Biochemist: The target is mediator of RNA polymerase II transcription subunit 15a isoform X1 from Tarenaya hassleriana, possibly just one domain: MVWRPPVLDRARDDDHNWRVRLPPGSRLTIVTRIAETIDRCISFSVPVNELRRIAARFEERVYRNAVDQIDYLRIIATRMVIMETKYLSSADSCAPSKS

The starting design is a 78-residue minibinder: SEEEEAEEEWIRDINEALKLAAEELEALLEEIEEELEESGGASEEAKRRIKRLRRRVRRRLKEVANFFKDAMRYQKRQ

In silico complex, binder last:
Amino acid sequence: MVWRPPVLDRARDDDHNWRVRLPPGSRLTIVTRIAETIDRCISFSVPVNELRRIAARFEERVYRNAVDQIDYLRIIATRMVIMETKYLSSADSCAPSKS
Amino acid sequence: SEEEEAEEEWIRDINEALKLAAEELEALLEEIEEELEESGGASEEAKRRIKRLRRRVRRRLKEVANFFKDAMRYQKRQ
């Protein structure tokens, strides 16, 4: 059987792939922007440190699971838009749709 | 320059990622429209809400694109 799972061996070299090529500091900036988006989308106050932790966990999950840079950015963008779309829906019906 | 080429590549990747995100979100909106049609809930109000939702999705994608571009620029200022 020639087909042992070589993918696992390549996964150990993740630093050779798209993750190594990310602009330095971009992950932190993206985490910050995600935290700001969460803050806009929720109707109650959350400490900044908690928002950043939530954002960082989400970003890290995408970072670990994405197959390339485009996939990483796509997933983050899709999730941010879903959150912000919900925020606008709340603003339109801020008075009472909470039943 | 090398910095200019790296920025162009990053912007190209951002644009491609946002294109794919838009396709994904559009597919979700189409599913919603189909469910409304099947349930008989495709009133004029529902159609207007979906049209507004489409516009909001497009606007937010542009804002996300700006976030990603700012991430590159923020790093350069550091």
């Amino acid at each position: 059987m020639v087909w042992r799972p070589p993918v696992l061996d390549r996964a150990r070299d993740d630093d050779h792939n798209w993750r190594v090529r990310l602009p330095p500091g971009s992950r932190l900036t993206i985490v910050t922007r995600i935290a700001e988006t969460i803050d806009r989308c929720i109707s109650f106050s959350v400490p900044v440190n908690e928002l950043r932790r939530i954002a960082a966990r989400f970003e890290e999950r995408v970072y670990r699971n994405a197959v390339d840079q485009i996939d990483y950015l796509r997933i983050i963008a899709t999730r941010m838009v879903i959150m912000e779309t919900k925020y606008l829906s709340s603003a339109d019906s801020c008075a009472p749709s909470k039943s | 320059s090398e910095e200019e080429e790296a920025e162009e590549e990053w912007i190209r990747d951002i644009n491609e990622a946002l294109k794919l995100a838009a396709e994904e979100l559009e597919a979700l909106l189409e599913e919603i429209e189909e469910e409304l049609e099947e349930s008989g809930g495709a009133s004029e109000e529902a159609k207007r809400r979906i049209k507004r939702l489409r516009r909001r999705v497009r606007r937010r994608l542009k804002e996300v694109a700006n976030f990603f571009k700012d991430a590159m620029r923020y790093q350069k200022r550091q």

How does it sit?

Structural biologist: Its two helices lie against a largely helical site. The first runs along target Ile70, Arg74 and Thr78, while the second reaches from target Glu84 past Ala77 to Ile30 and Pro23. These structures and all effects on binding are computed predictions, not measurements.

Biochemist: The first step is F68I. Phe68, in the second helix, touches target Ile30, Leu73, Ile76 and Ala77. Is that favourable?

Structural biologist: Unfavourable, in the prediction. No reliable pose emerges. Isoleucine is hydrophobic too, but probably cannot fill the ring's space.

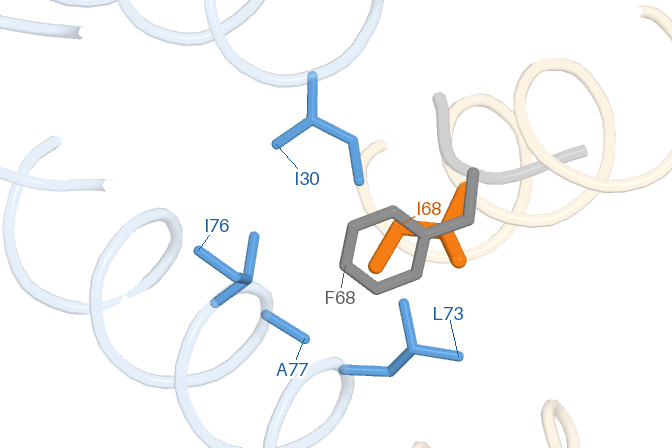
F68I by target Ile30, Leu73, Ile76 and Ala77, with the old side chain gray, the new one orange and target residues blue. Throughout, dashed lines are the polar contacts of just the one model drawn; only those that persist from model to model count as bonds in the text.

Biochemist: Nearby in that helix, Arg60 contacts target Val81 and forms a salt bridge with Glu84. Does R60K tighten or loosen the complex?

Structural biologist: It tightens the modelled complex and enters the working design. Lysine keeps those interactions, and binder Val57 gains target Thr85. Perhaps the slimmer cation lets the helix settle.

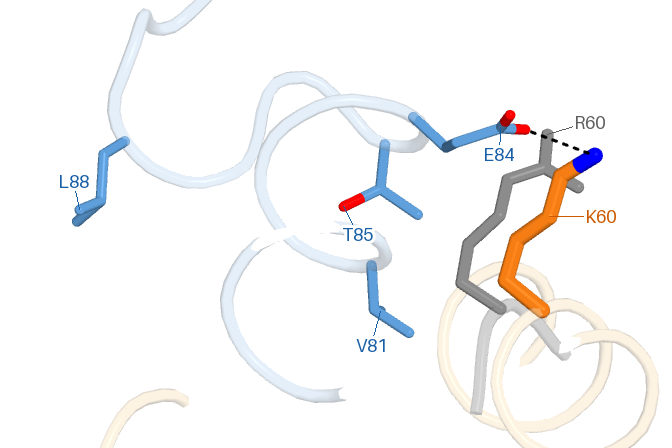
R60K with target Val81, Glu84, Thr85 and Leu88.

Biochemist: How does F68E compare, replacing the ring beside target Ile30 and Leu73?

Structural biologist: Predicted binding is far worse, with no dependable placement. Burying a charge among hydrophobic residues is probably costly.

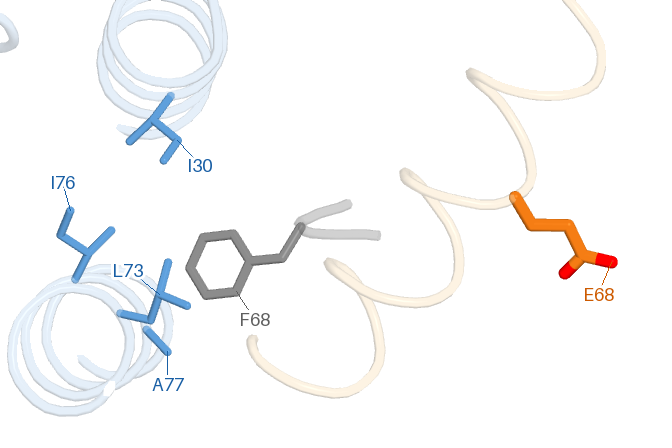
F68E laid onto the earlier pose, with target Ile30, Leu73, Ile76 and Ala77.

Biochemist: Leu28, in the first helix, has no consistent target contact. Is L28F favourable?

Structural biologist: It is predicted to be unfavourable. The ring finds no lasting partner either, so contacts don't explain the loss.

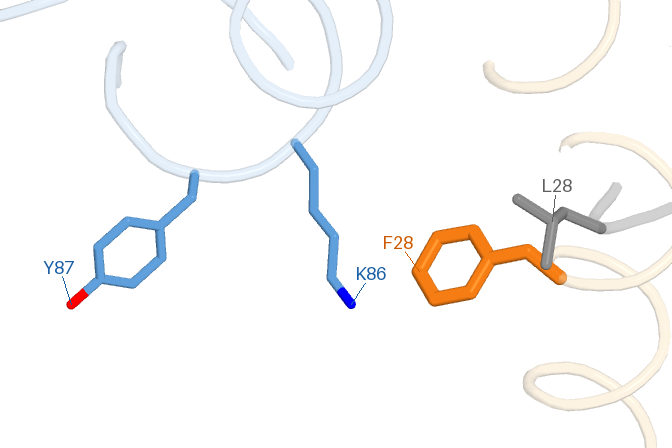
L28F near target Lys86 and Tyr87.

Biochemist: And A6Q/L28M? Neither first-helix residue steadily touches the target.

Structural biologist: The modelled complex tightens, and both changes stay. Gln6 makes no regular contact, but Met28 reaches target Ile82 and Tyr87. Its flexible chain may suit that patch, though neither change is isolated.

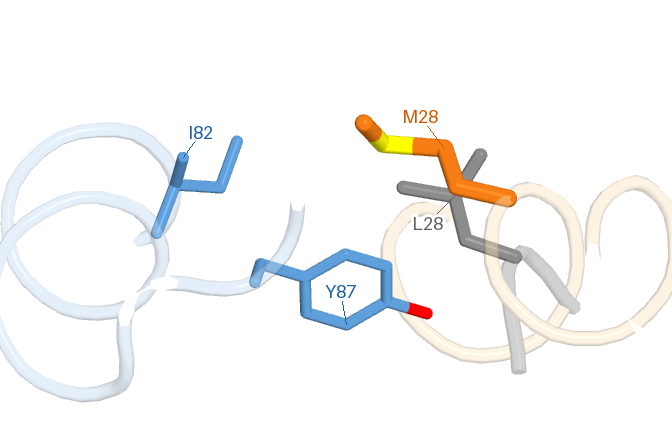
L28M with target Ile82 and Tyr87.

Biochemist: Glu24, in the first helix, has a salt bridge to target Arg74 and a hydrogen bond to Thr78. How does E24Y compare?

Structural biologist: Predicted binding is comparable, so Glu24 stays. Tyrosine trades those bonds for packing on target Thr78. Binder Met28 loses target Ile82, while binder Glu9 pairs with target Arg21. The exchanges may cancel.

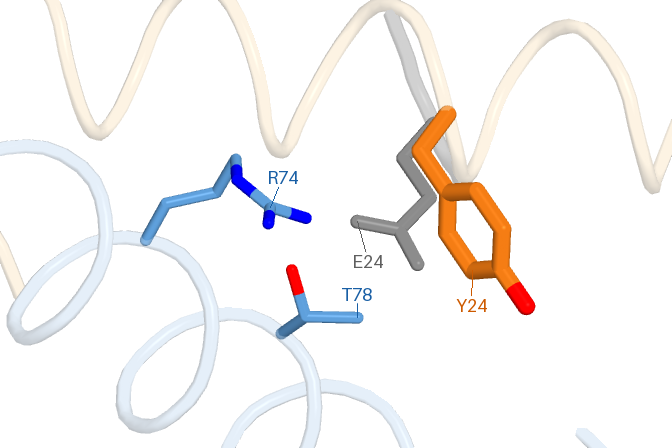
E24Y with target Arg74 and Thr78.

Biochemist: A turn earlier, Ala21 grazes target Arg74, Ala77 and Thr78. Is A21F favourable?

Structural biologist: Strongly unfavourable in the model, with no convincing pose. The helices probably approach too closely here to admit a ring.

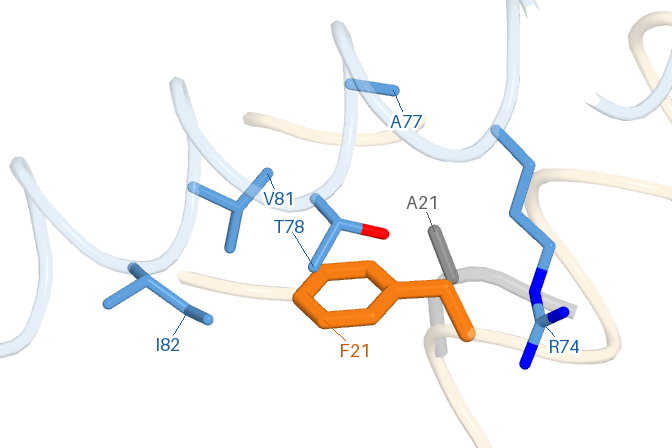
A21F with target Arg74, Ala77, Thr78, Val81 and Ile82.

Biochemist: In the same helix, Glu16 touches target Ile70, and Leu25 lies against target Thr78, Val81, Ile82 and Tyr87. What does E16M/L25V do?

Structural biologist: It loosens the predicted complex. Met16 keeps its partner, but Val25 retains only target Val81. Binder Ile32 also loses target Tyr87, and binder Val57 loses target Thr85. Valine's shorter reach is a plausible cause, though the changes come together.

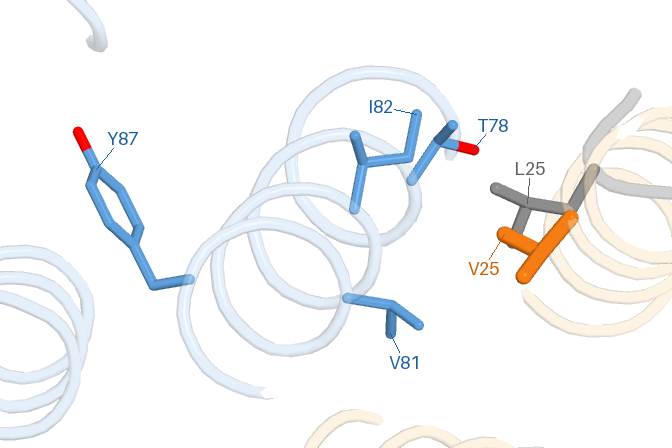
L25V with target Thr78, Val81, Ile82 and Tyr87.

Biochemist: Gln75, near the binder's end, meets target loop residues Pro24 and Gly25. How does Q75D compare?

Structural biologist: Expected binding is similar, and the change isn't kept. Aspartate still touches target Pro24, suggesting a tolerant edge position.

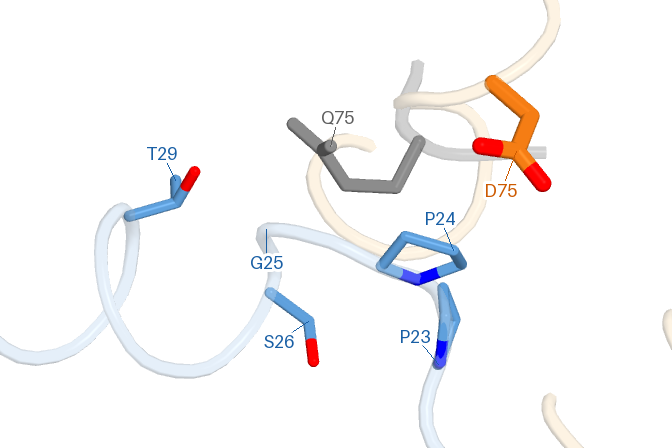
Q75D with target Pro23, Pro24, Gly25, Ser26 and Thr29.

Biochemist: Val57, in the second helix, contacts target Val81, Thr85 and Tyr87. Is V57F favourable?

Structural biologist: Unfavourable, as modelled. Phe57 lacks the contact with target Tyr87, which binder Ile32 also loses, and binder Phe68 leaves target Ile30. The extra bulk may shift the binder.

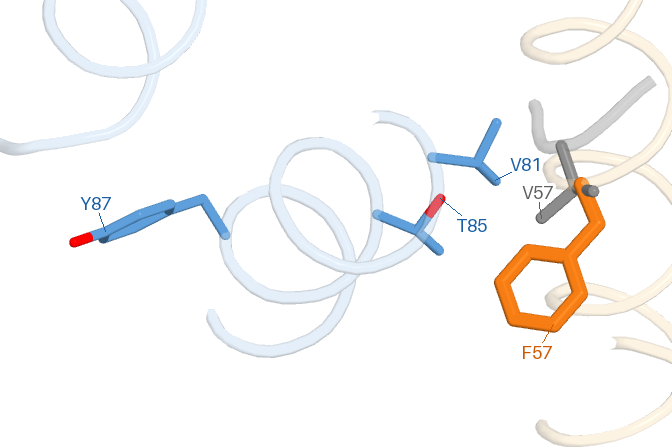
V57F with target Val81, Thr85 and Tyr87.

Biochemist: Ala17, in the first helix, sits against target Ile70, Leu73 and Arg74. Does A17V tighten or loosen things?

Structural biologist: It greatly loosens the modelled complex. Valine has the same partners, so contacts alone don't explain it. Its branched side chain may crowd a snug site, and it favours helices less than alanine does.

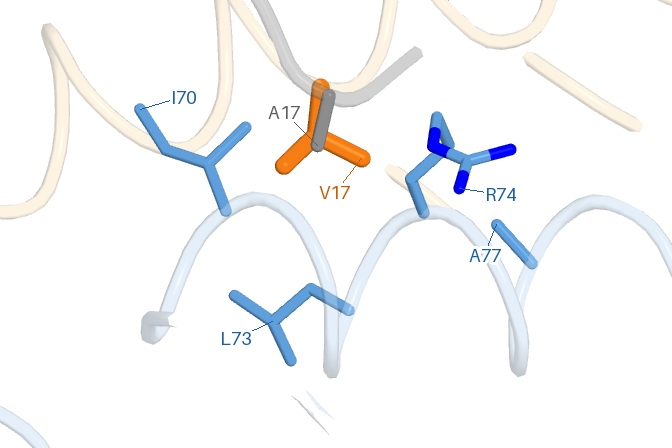
A17V with target Ile70, Leu73, Arg74 and Ala77.

Biochemist: Phe67, in the second helix, covers target Thr29, Ile30 and Arg33. How does F67E compare?

Structural biologist: It is predicted to bind worse. Glutamate touches only target Arg33, without a salt bridge. The ring's broad packing apparently matters more than an opposite charge nearby.

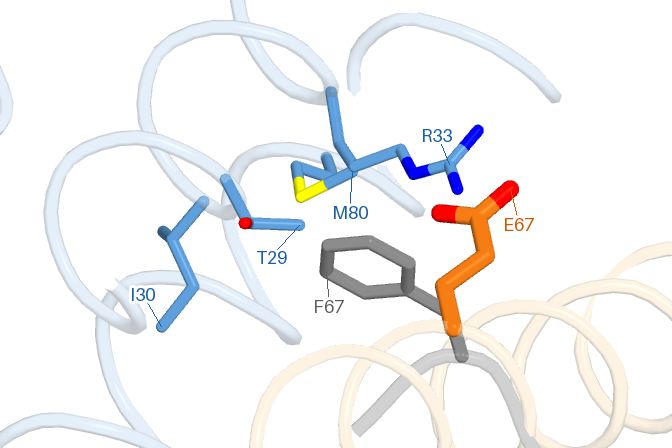
F67E with target Thr29, Ile30, Arg33 and Met80.

Biochemist: In the first helix, Ile14 brushes target Leu73, and Leu25 occupies the patch from target Thr78 to Tyr87. Is I14M/L25E favourable?

Structural biologist: The prediction is unfavourable. Met14 stays marginal. Glu25 touches target Val81 and hydrogen-bonds to Tyr87, but loses Thr78 and Ile82. Binder Met28 and Ile32 lose contacts nearby. A charge may disturb this hydrophobic cluster, though Met14 could contribute.

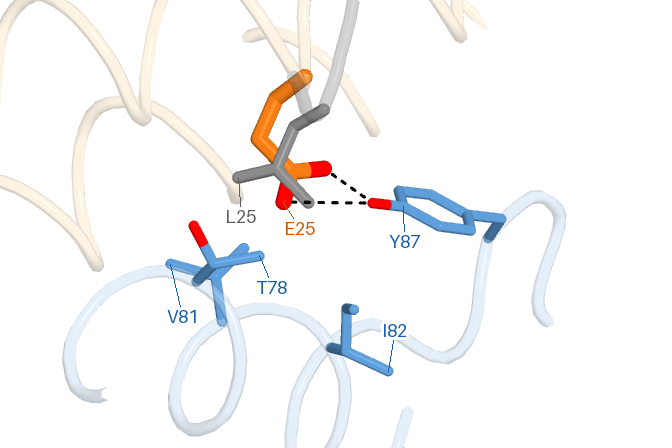
L25E with target Thr78, Val81, Ile82 and Tyr87.

Biochemist: What about F68R/Q75H? Phe68 now touches target Ile30, Leu73 and Ala77, and Gln75 meets target Pro24 and Gly25.

Structural biologist: The computed complex is much looser, with no trustworthy pose. Given the other results at position 68, I suspect losing the ring, although histidine's part isn't separated.

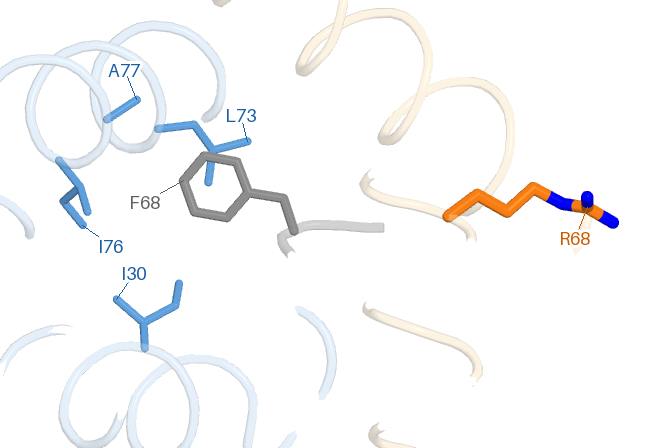
F68R laid onto the earlier pose, with target Ile30, Leu73, Ile76 and Ala77.

Biochemist: Leu29, in the first helix, contacts target Tyr87, including through a backbone hydrogen bond. Met72, in the second, touches target Pro23. How does L29V/M72A compare?

Structural biologist: About equally in predicted binding, so neither is kept. Both positions lose steady contact, while binder Glu9 gains target Arg21 and binder Asp13 packs against target Gln69. The lost contacts may be dispensable, or offset.

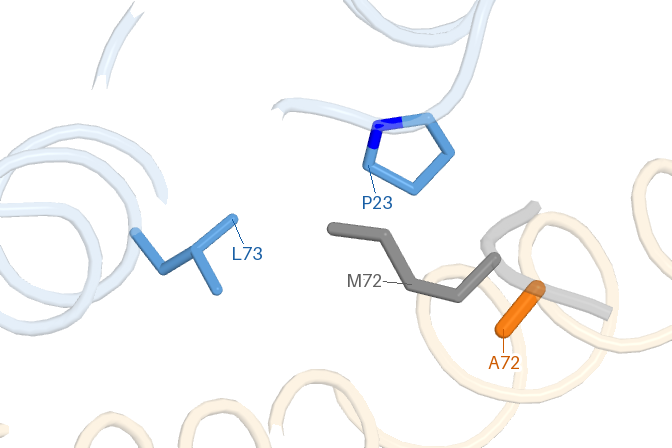
M72A with target Pro23 and Leu73.

Biochemist: Is L25E/K60G favourable? Both old residues touch target Val81, with Leu25 also reaching target Ile82 and Tyr87, and Lys60 pairing with target Glu84.

Structural biologist: Strongly unfavourable in the prediction, with no settled pose. This fares worse than the other Glu25 variant, perhaps because glycine removes the salt bridge and destabilises the helix, but neither change stands alone.

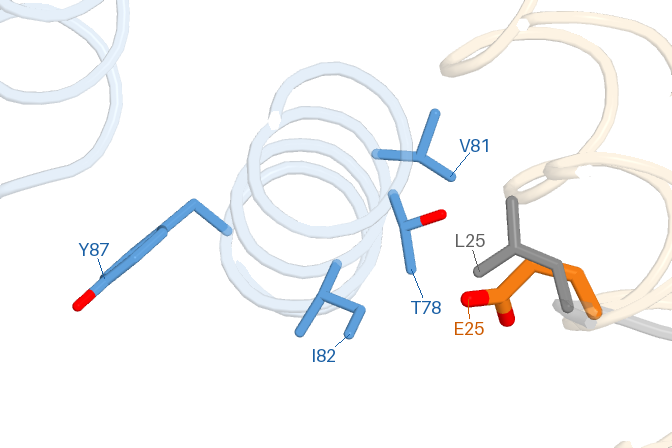
L25E with target Thr78, Val81, Ile82 and Tyr87.

Biochemist: Leu18, in the first helix, rests on target Ala77. What does L18G do?

Structural biologist: It loosens the modelled complex. That contact disappears, and binder Ile32 loses target Tyr87. Glycine probably leaves a gap and makes the helix more flexible.

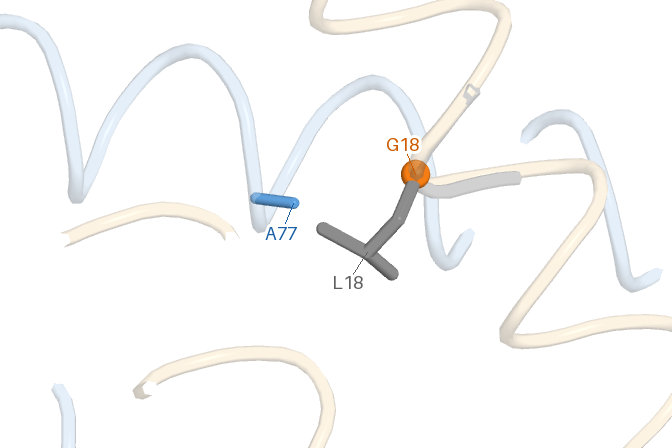
L18G with target Ala77.

Biochemist: Ala71, in the second helix, only skims target Thr29. How does A71I compare?

Structural biologist: It is predicted to bind better and joins the working design. Isoleucine reaches target Ser26, Thr29 and Ile30, probably filling spare room. Binder Trp10 gains target Leu73, and binder Val64 gains target Met80. The salt bridge from binder Glu9 to target Arg21 appears too, but it also occurs in poorer variants.

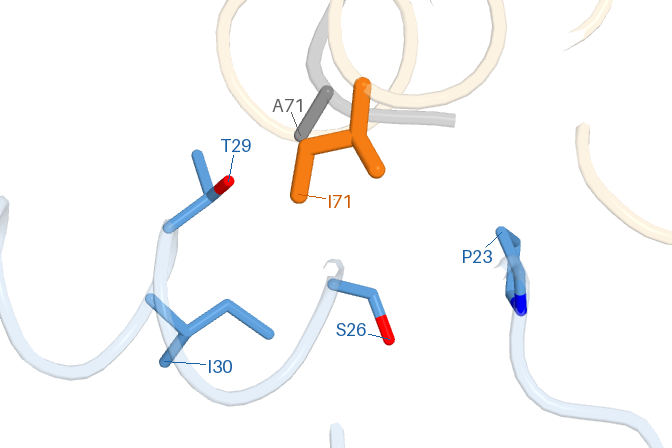
A71I with target Pro23, Ser26, Thr29 and Ile30.

Biochemist: Is E24I/M28L favourable? Glu24 pairs with target Arg74, and Met28 touches target Ile82 and Tyr87.

Structural biologist: Unfavourable, in the model. Ile24 touches target Arg74 without the salt bridge, and Leu28 keeps target Tyr87 but loses Ile82. Either change could matter, though the comparable E24Y variant lacks both interactions too, so those losses are an incomplete explanation.

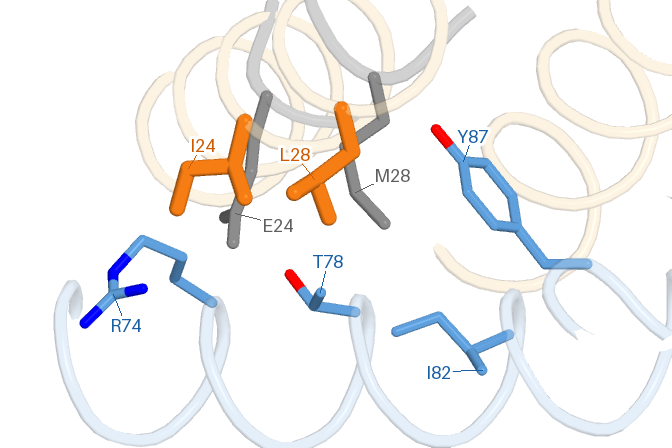
E24I/M28L with target Arg74, Thr78, Ile82 and Tyr87.

Biochemist: Which design comes out best overall?

Structural biologist: The one carrying A6Q/L28M/R60K/A71I, with a confidently modelled interface and far better predicted binding than the start: SEEEEQEEEWIRDINEALKLAAEELEAMLEEIEEELEESGGASEEAKRRIKRLRRRVRRKLKEVANFFKDIMRYQKRQ

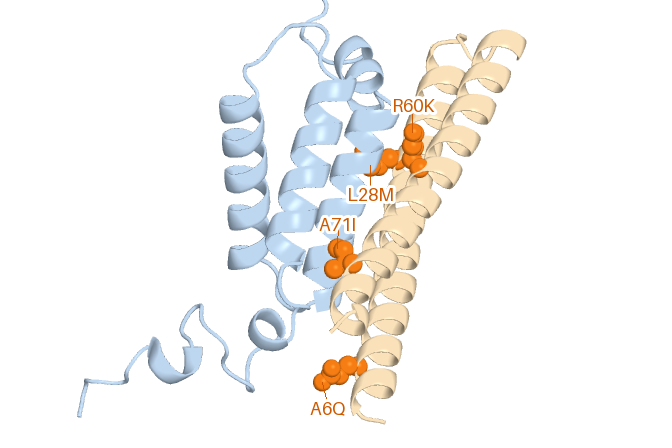
The final complex, with the target pale blue, the binder pale orange and side chains differing from the start as orange spheres.

Biochemist: So what does this target want from a binder?

Structural biologist: The predictions favour hydrophobic packing sized to each site. Binder Phe68 and Phe67 supply rings around target Ile30, with Ile71 filling space beside them. Leu18 covers target Ala77. Leu25 and compact Val57 meet target Val81, and Met28 extends to target Ile82 and Tyr87, though the evidence for positions 25 and 28 comes mostly from paired changes. Positions 17 and 21 favour alanine, and position 60 favours lysine over arginine opposite target Glu84.

The models disfavour added bulk at binder positions 17, 21 and 57, phenylalanine at 28, glycine at 18, and charge at 67, 68 and probably 25. Positions 29, 72 and 75 look more forgiving, and position 24 accepts tyrosine about as well as glutamate.